The starting design is a nanobody modelled against the chemotaxis protein CheW, with all three CDR loops resting on a surface made mostly of strands.

CheW sequence: MAQQHASKKKTAAEELTQVCSVRLGDTLYGIPIRHILEIVGGARTQQVPLAPEFVGGLLHYRGDVLTTVSLRRVLDMPLNLATQDLLVIEHPAGCFGLLVDRVMEVRTVSSADFEPNPSTVSKQRNGLFAGAYKLDGGLMVMLNPGCLEPMRQAMACE

Starting nanobody: QVQLVESGGGLVQAGGSLRLSCAASGRTDSIFFMGWFRQAQGKEREFVATINLFTDRTYYTNSVKGRFTISRDDATNTVYLQMNSLKPEDTAIYYCAAKSPRGRGYATEPEGYDYWGQGTQVTVSS

Computed backbone of the complex, before any changes:
């Protein structure tokens, strides 16, 4: 981690953020690491008949039953048959699971590479998207994990 | 890949202390948890302690809470297990392990861990 506070008068202070990158199809998404309690490759969930479309099933985590949210379903993507990876997300409303195609890595990103949402994107899906970071080879679209909480998703489906 | 090297094992009297170290090298930027497991003769490998490398949250099996402390040194990619008030039941081979996103279990399960050290013997005599 490099800090350039005194290097140049014109340089604004850069903010560095650690982000867990995940893949859905061909798109890379990011979630701030501070919200992530656990990562499980190839997670299995218990299916819930008649559950809302966004629900990926239930899982047991440290003595609790958590609802999982399918990021594909939230984004209106077709489900794939491959086993999904799981992130356990901590949120003030409670913990929940997030299912993604694949968890990639933890990256450190700089505010200097940040691109805010276009105006047409800023209101999509109740503010789910939090801008993007430019990376080598493309963008990583940032997610607001609070917008993925199951109760918030249930309300959005209405 | 990631290589894990343990040190600090040995023979100690009941009530004594040992400090285990685990140095990680290689592609360590993908490691989410580092922890300790142990295997006593004739038993299955069991969880001891683990630390989330980004949040510093720690987790312990019940039998070691209050006696063992896991910690880390960011500068050297090293994780420590301070073991105090050792008992004969703590006798085992202690393994360092590291978990990437590919692990198919939770951080308190051996299945969650992709990389393992060779193990170091801890023997607690009466």
């Amino acid at each position: 981690m490099a800090q350039q506070h005194a290097s140049k008068k014109k340089t604004a202070a850069e903010e560095l953020t650690q982000v867990c990158s995940v893949r859905l199809g061909d798109t890379l998404y990011g979630i701030p690491i501070r919200h992530i309690l656990e990562i499980v490759g190839g997670a299995r969930t218990q299916q819930v008949p008649l559950a809302p479309e966004f629900v990926g099933g239930l899982l047991h985590y440290r003595g609790d039953v958590l609802t999982t949210v399918s990021l594909r379903r939230v984004l209106d993507m077709p489900l794939n048959l491959a086993t999904q990876d799981l992130l356990v997300i901590e949120h003030p409303a409670g913990c929940f699971g997030l299912l993604v195609d694949r968890v990639m890595e933890v990256r450190t990103v700089s505010s200097a590479d940040f691109e805010p949402n276009p105006s047409t994107v800023s209101k999509q899906r109740n503010g789910l998207f939090a801008g993007a970071y430019k990376l080598d080879g493309g963008l990583m679209v940032m997610l607001n994990p609070g917008c993925l909480e199951p109760m918030r998703q249930a309300m959005a489906c209405e | 890949q990631v290589q894990l090297v343990e040190s600090g094992g040995g023979l100690v009297q009941a009530g004594g202390s040992l400090r285990l170290s685990c140095a990680a090298s290689g592609r360590t930027d993908s490691i989410f948890f580092m922890g300790w497991f142990r295997q006593a003769q004739g038993k299955e490998r069991e969880f001891v302690a683990t630390i989330n490398l980004f949040t510093d949250r720690t987790y312990y099996t019940n039998s070691v809470k209050g006696r063992f402390t896991i910690s880390r040194d960011d500068a050297t990619n090293t994780v420590y297990l301070q073991m105090n008030s050792l008992k004969p039941e703590d006798t085992a081979i202690y393994y360092c392990a590291a978990k990437s996103p590919r692990g198919r279990g939770y951080a308190t399960e051996p299945e969650g861990y992709d990389y393992w050290g060779q193990g170091t013997q801890v023997t607690v005599s009466s």

Numbering runs sequentially along each chain rather than following an antibody scheme. The nanobody's Phe32 and Phe54 lie against CheW's Ile33 and Val106, while CDR3 hydrogen-bonds along the target stretch from Glu38 to Gly41. All structures and outcomes here come from computed predictions of the interface, not from binding measurements. Each candidate alters the current lead, the best nanobody so far, and is compared with it.

## Position 52

What does arginine in place of Asn52 do? It is predicted to weaken binding greatly. This CDR2 asparagine only grazes CheW's Ile36 and Leu37. A long, charged side chain may not fit there, but the candidate has no reliable pose to confirm that.

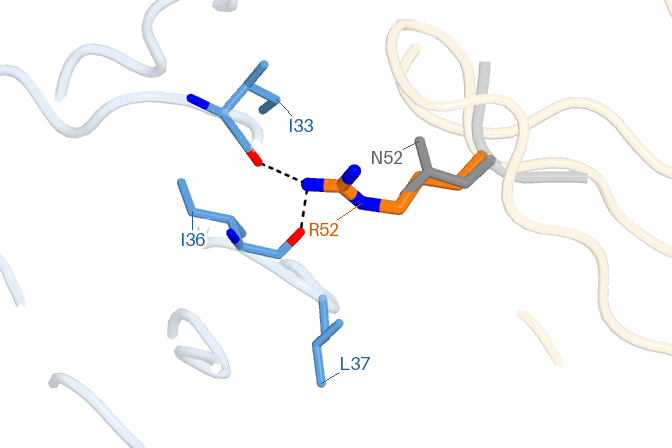
Arginine (orange) in place of Asn52 (gray), with CheW's Ile33, Ile36 and Leu37 (blue). In every panel, a dashed line is a polar contact in that particular model; the description keeps to bonds found in a majority of the models.

## Position 105

How does isoleucine in place of Gly105 fare? The predicted effect is strongly negative. The CDR3 glycine lightly brushes CheW's Ile39 and Val40. The candidate cannot be placed with confidence, so a need for glycine's small size or flexibility is only an inference.

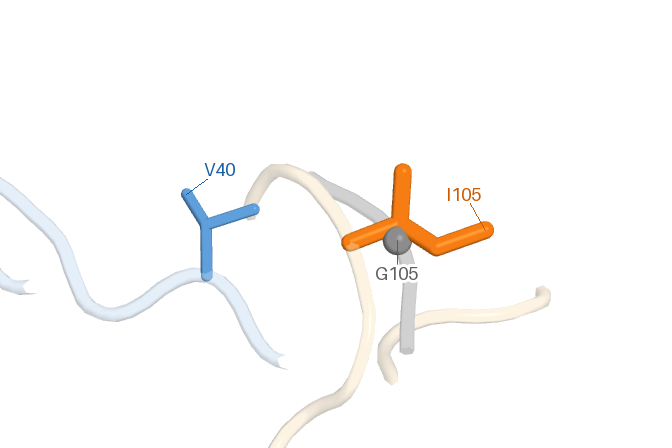
Isoleucine in place of Gly105, with CheW's Val40.

## Position 101

What follows from lysine in place of Pro101? Affinity is expected to fall sharply. The CDR3 proline touches CheW's Val103 and shares a backbone hydrogen bond with its Gly41. Lysine loses that bond and reaches target Met104, while the nanobody's Lys99 gains a salt bridge to target Glu38. Placing a charge against nonpolar side chains may outweigh these gains.

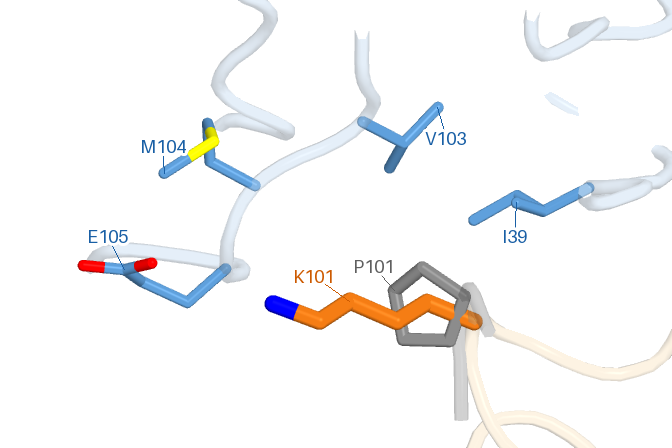
Lysine in place of Pro101, with CheW's Ile39, Val103, Met104 and Glu105.

## Position 54

What happens with aspartate in place of Phe54? It is predicted to diminish binding severely. The CDR2 ring lies against CheW's Ile33 and Val106, and no dependable pose emerges with aspartate. A small, charged group probably suits this greasy patch poorly.

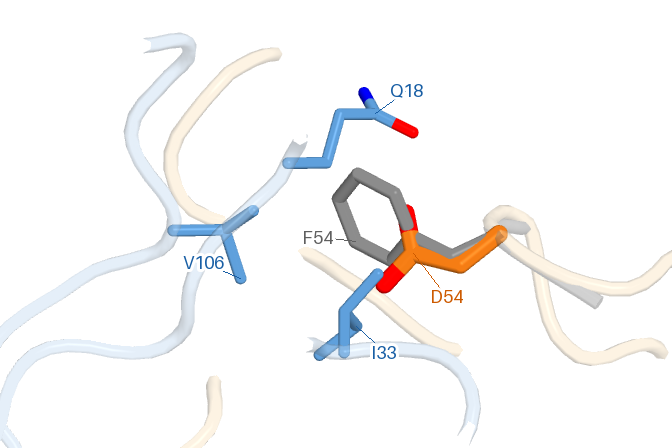
Aspartate in place of Phe54, overlaid on the earlier design's pose, with CheW's Gln18, Ile33 and Val106.

## Position 104

Does serine in place of Arg104 matter? It is expected to reduce affinity. The CDR3 arginine skims CheW's Val40, Gly41, Gly42 and Thr83, whereas serine stays near only Val40 and Gly41. The nanobody's Pro101 also loses its backbone hydrogen bond, though these small changes do not clearly explain the result.

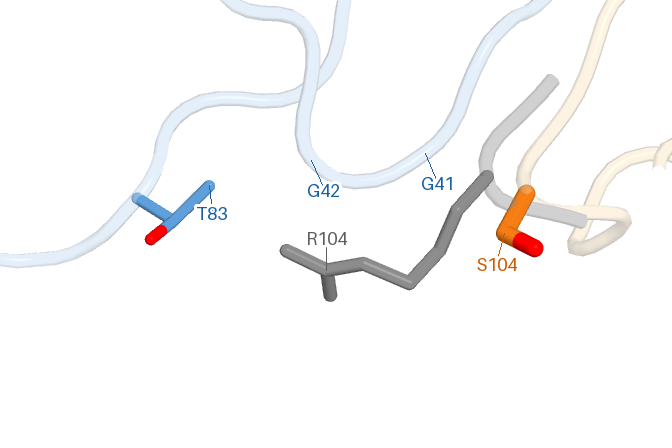
Serine in place of Arg104, with CheW's Gly41, Gly42 and Thr83.

## Position 99

What comes of histidine in place of Lys99? The predicted effect is negative. Either residue hydrogen-bonds from CDR3 to the backbone of CheW's Ile39. The nanobody's Pro101 now touches that isoleucine and loses its bond to target Gly41, suggesting that the loop settles differently, but the cause remains uncertain.

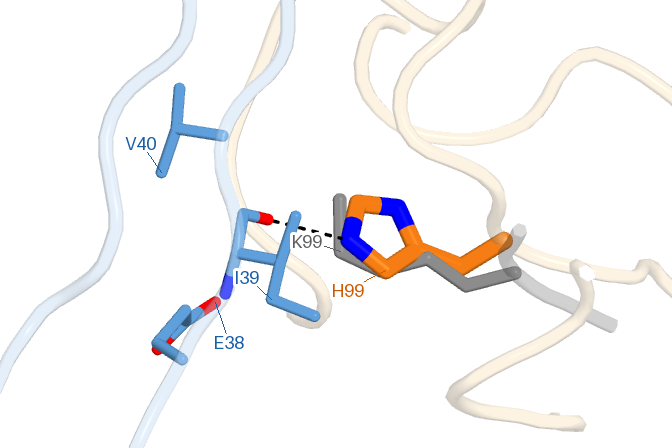
Histidine in place of Lys99, with CheW's Glu38, Ile39 and Val40.

## Position 54 again

How does threonine in place of Phe54 compare? It is predicted to weaken binding. Threonine keeps contact with CheW's Ile33 but not its Val106, probably for lack of reach. In CDR3, Pro101 changes packing partners, and both it and Gly103 lose their backbone bonds to target Gly41.

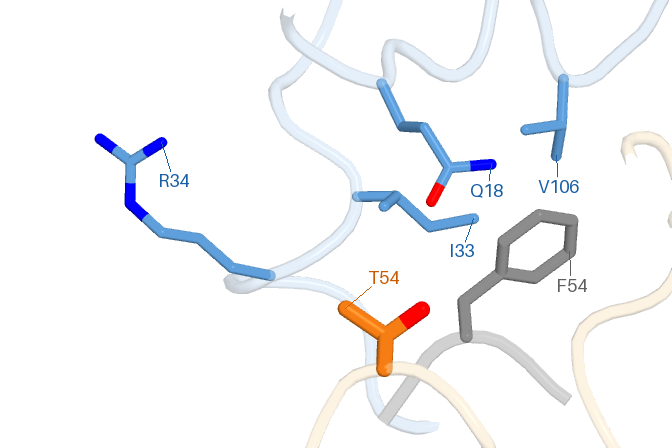
Threonine in place of Phe54, with CheW's Gln18, Ile33, Arg34 and Val106.

## Position 57

What is the effect of isoleucine in place of Arg57? It is expected to reduce affinity greatly. The CDR2 arginine rests on CheW's Leu37 and forms a salt bridge with its Glu90. Isoleucine, shorter and uncharged, loses the bridge and hardly reaches the leucine. New contacts elsewhere, including a hydrogen bond from the nanobody's Tyr59 to target Tyr61, apparently cannot compensate.

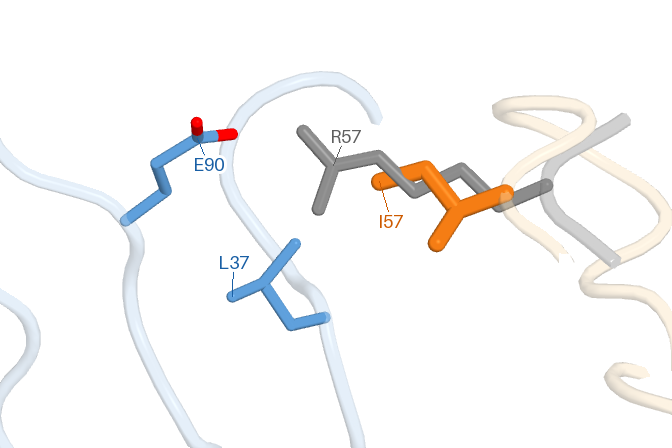
Isoleucine in place of Arg57, with CheW's Leu37 and Glu90.

## Position 107

What does asparagine in place of Ala107 bring? Predicted binding is about the same, so the starting design remains the current lead. This CDR3 position bonds to CheW's Glu38 through its backbone in both designs. Asparagine adds packing against that glutamate and a hydrogen bond to target Arg62, with no evident benefit.

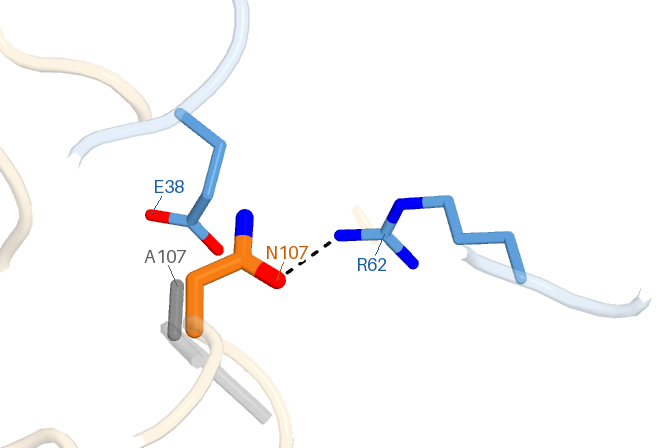
Asparagine in place of Ala107, with CheW's Glu38 and Arg62.

## Position 106

What happens with phenylalanine in place of Tyr106? It is predicted to strengthen binding, and this candidate becomes the current lead. The CDR3 ring still sits against CheW's Glu38, Val40, Leu59 and Tyr61, but the hydrogen bond to the backbone of its His60 is gone. The nanobody's Pro101 also gains contact with target Ile39. Perhaps burying the hydroxyl costs more than its bond repays.

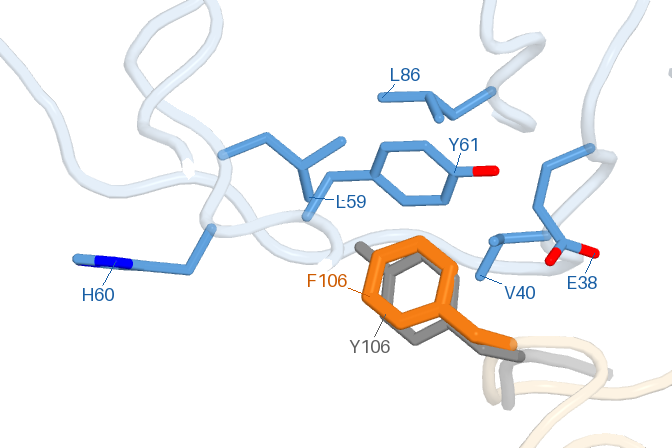
Phenylalanine in place of Tyr106, with CheW's Glu38, Val40, Leu59, His60, Tyr61 and Leu86.

## Position 107 again

How does methionine in place of Ala107 fare? The predicted effect is neutral, and alanine stays. Methionine retains the backbone bond to CheW's Glu38 and leans on that residue, while the nanobody's Pro101 loses touch with target Ile39. The backbone seems to matter more here than the side chain.

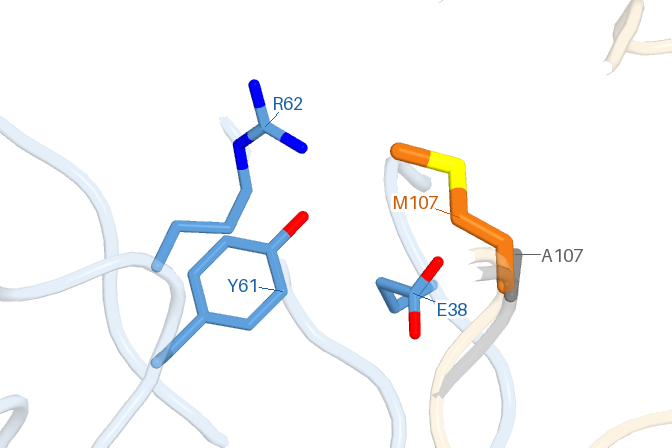
Methionine in place of Ala107, with CheW's Glu38, Tyr61 and Arg62.

## Position 101 again

What follows from leucine in place of Pro101? It is expected to enhance affinity and joins Phe106 in the current lead. Proline touches CheW's Ile39 and Val103 and bonds to its Gly41. Leucine gives up that bond and spreads across target Val103, Glu105 and Val106. The pose shifts, with the nanobody's Phe32 leaving target Cys20 and Val106 and meeting Glu38. Broader packing without lysine's charge plausibly accounts for the gain.

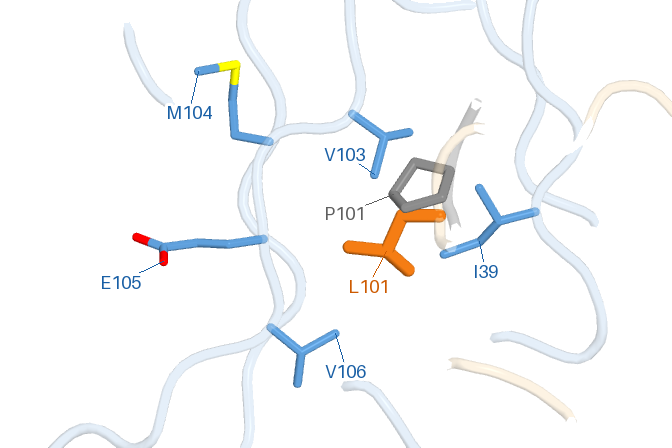
Leucine in place of Pro101, with CheW's Ile39, Val103, Met104, Glu105 and Val106.

## Position 32

What does methionine in place of Phe32 do? It is predicted to boost binding, and the replacement is carried forward. Both CDR1 side chains rest on CheW's Glu38 and Ile39, while the nanobody's Arg102 trades a hydrogen bond to the backbone of target Val103 for packing against it. Flexible methionine may fit the shifted pose better, though the contacts do not settle this.

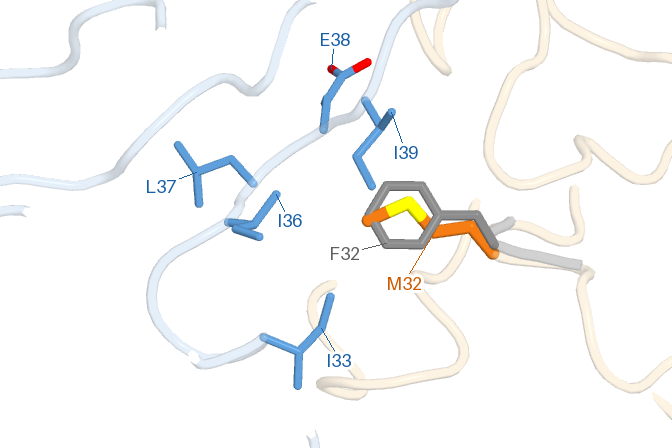
Methionine in place of Phe32, with CheW's Ile33, Ile36, Leu37, Glu38 and Ile39.

## Back to position 54

What comes of glycine in place of Phe54? The predicted effect is strongly negative. With no side chain, the position loses CheW's Val106 and scarcely meets its Ile33. The nanobody's Asn52 gains hydrogen bonds to the target backbone at Ile36 and Leu37, but these seem a poor exchange for covering the hydrophobic patch.

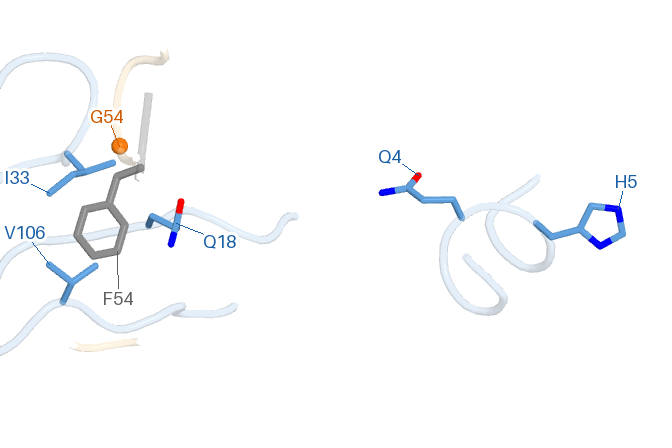
Glycine in place of Phe54, with CheW's Gln4, His5, Gln18, Ile33 and Val106.

## Back to position 107

Does valine in place of Ala107 matter? Expected affinity hardly moves, and alanine is kept. The backbone bond to CheW's Glu38 persists. Valine adds contact with that glutamate as the nanobody's Met32 loses it, and its Phe106 slips off target Leu59, so the changes may cancel.

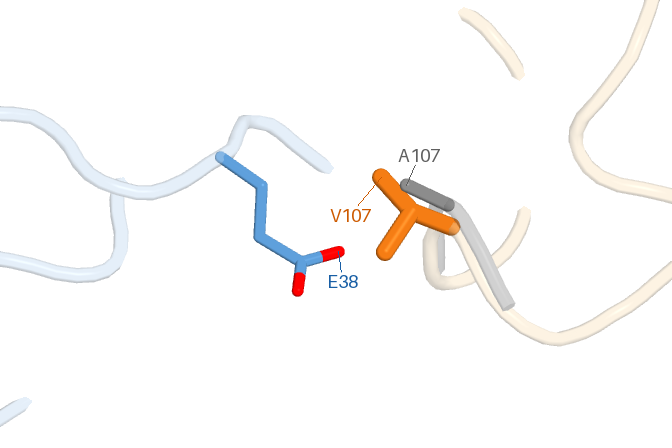
Valine in place of Ala107, with CheW's Glu38.

## Position 54 revisited

How does tyrosine in place of Phe54 compare? Predicted binding is essentially unchanged, and the current lead keeps phenylalanine. Both rings cover CheW's Ile33 and Val106, suggesting that this coverage is what counts and that a hydroxyl is tolerated.

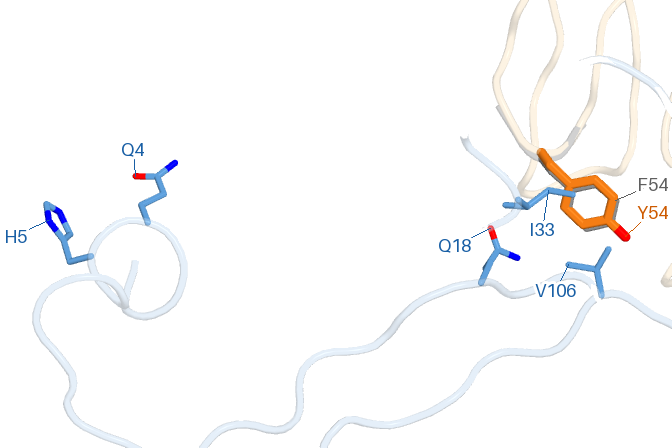
Tyrosine in place of Phe54, with CheW's Gln4, His5, Gln18, Ile33 and Val106.

## What CheW wants from a binder

The best design overall carries Met32, Leu101 and Phe106. Its interface is modelled with confidence, and it is predicted to bind far better than the starting design.

Final nanobody: QVQLVESGGGLVQAGGSLRLSCAASGRTDSIMFMGWFRQAQGKEREFVATINLFTDRTYYTNSVKGRFTISRDDATNTVYLQMNSLKPEDTAIYYCAAKSLRGRGFATEPEGYDYWGQGTQVTVSS

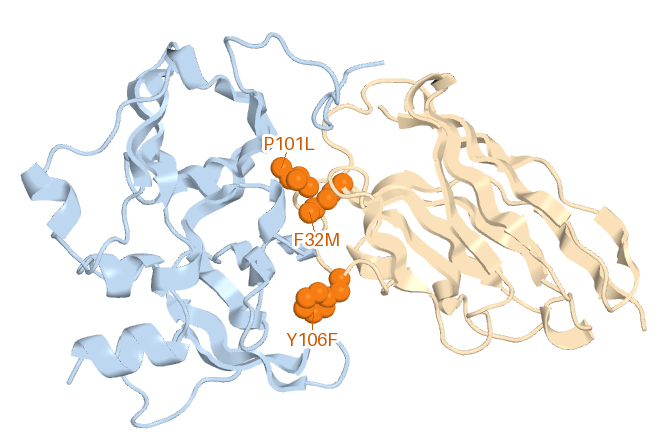
The final complex, with CheW in pale blue, the nanobody in pale orange and the replaced side chains as orange spheres.

The predictions favor nonpolar side chains around a core of hydrogen bonds. On the nanobody, that means methionine at 32 against CheW's Glu38 and Ile39, leucine at 101 across its Ile39, Val103, Glu105 and Val106, and phenylalanine at 106 among its Glu38, Val40, Leu59, Tyr61 and Leu86. Position 54 does best with an aromatic ring spanning target Ile33 and Val106.

They also favor keeping the nanobody's Arg57 paired with target Glu90, along with its Asn52, Lys99, Arg104 and Gly105, although only one replacement is tested at each. Position 107 bonds through its backbone and accepts several side chains without gaining from them. The predictions argue against small or acidic residues at 54, lysine at 101, and the bulky replacements tried at 52 and 105, where light contact does not appear to mean spare room.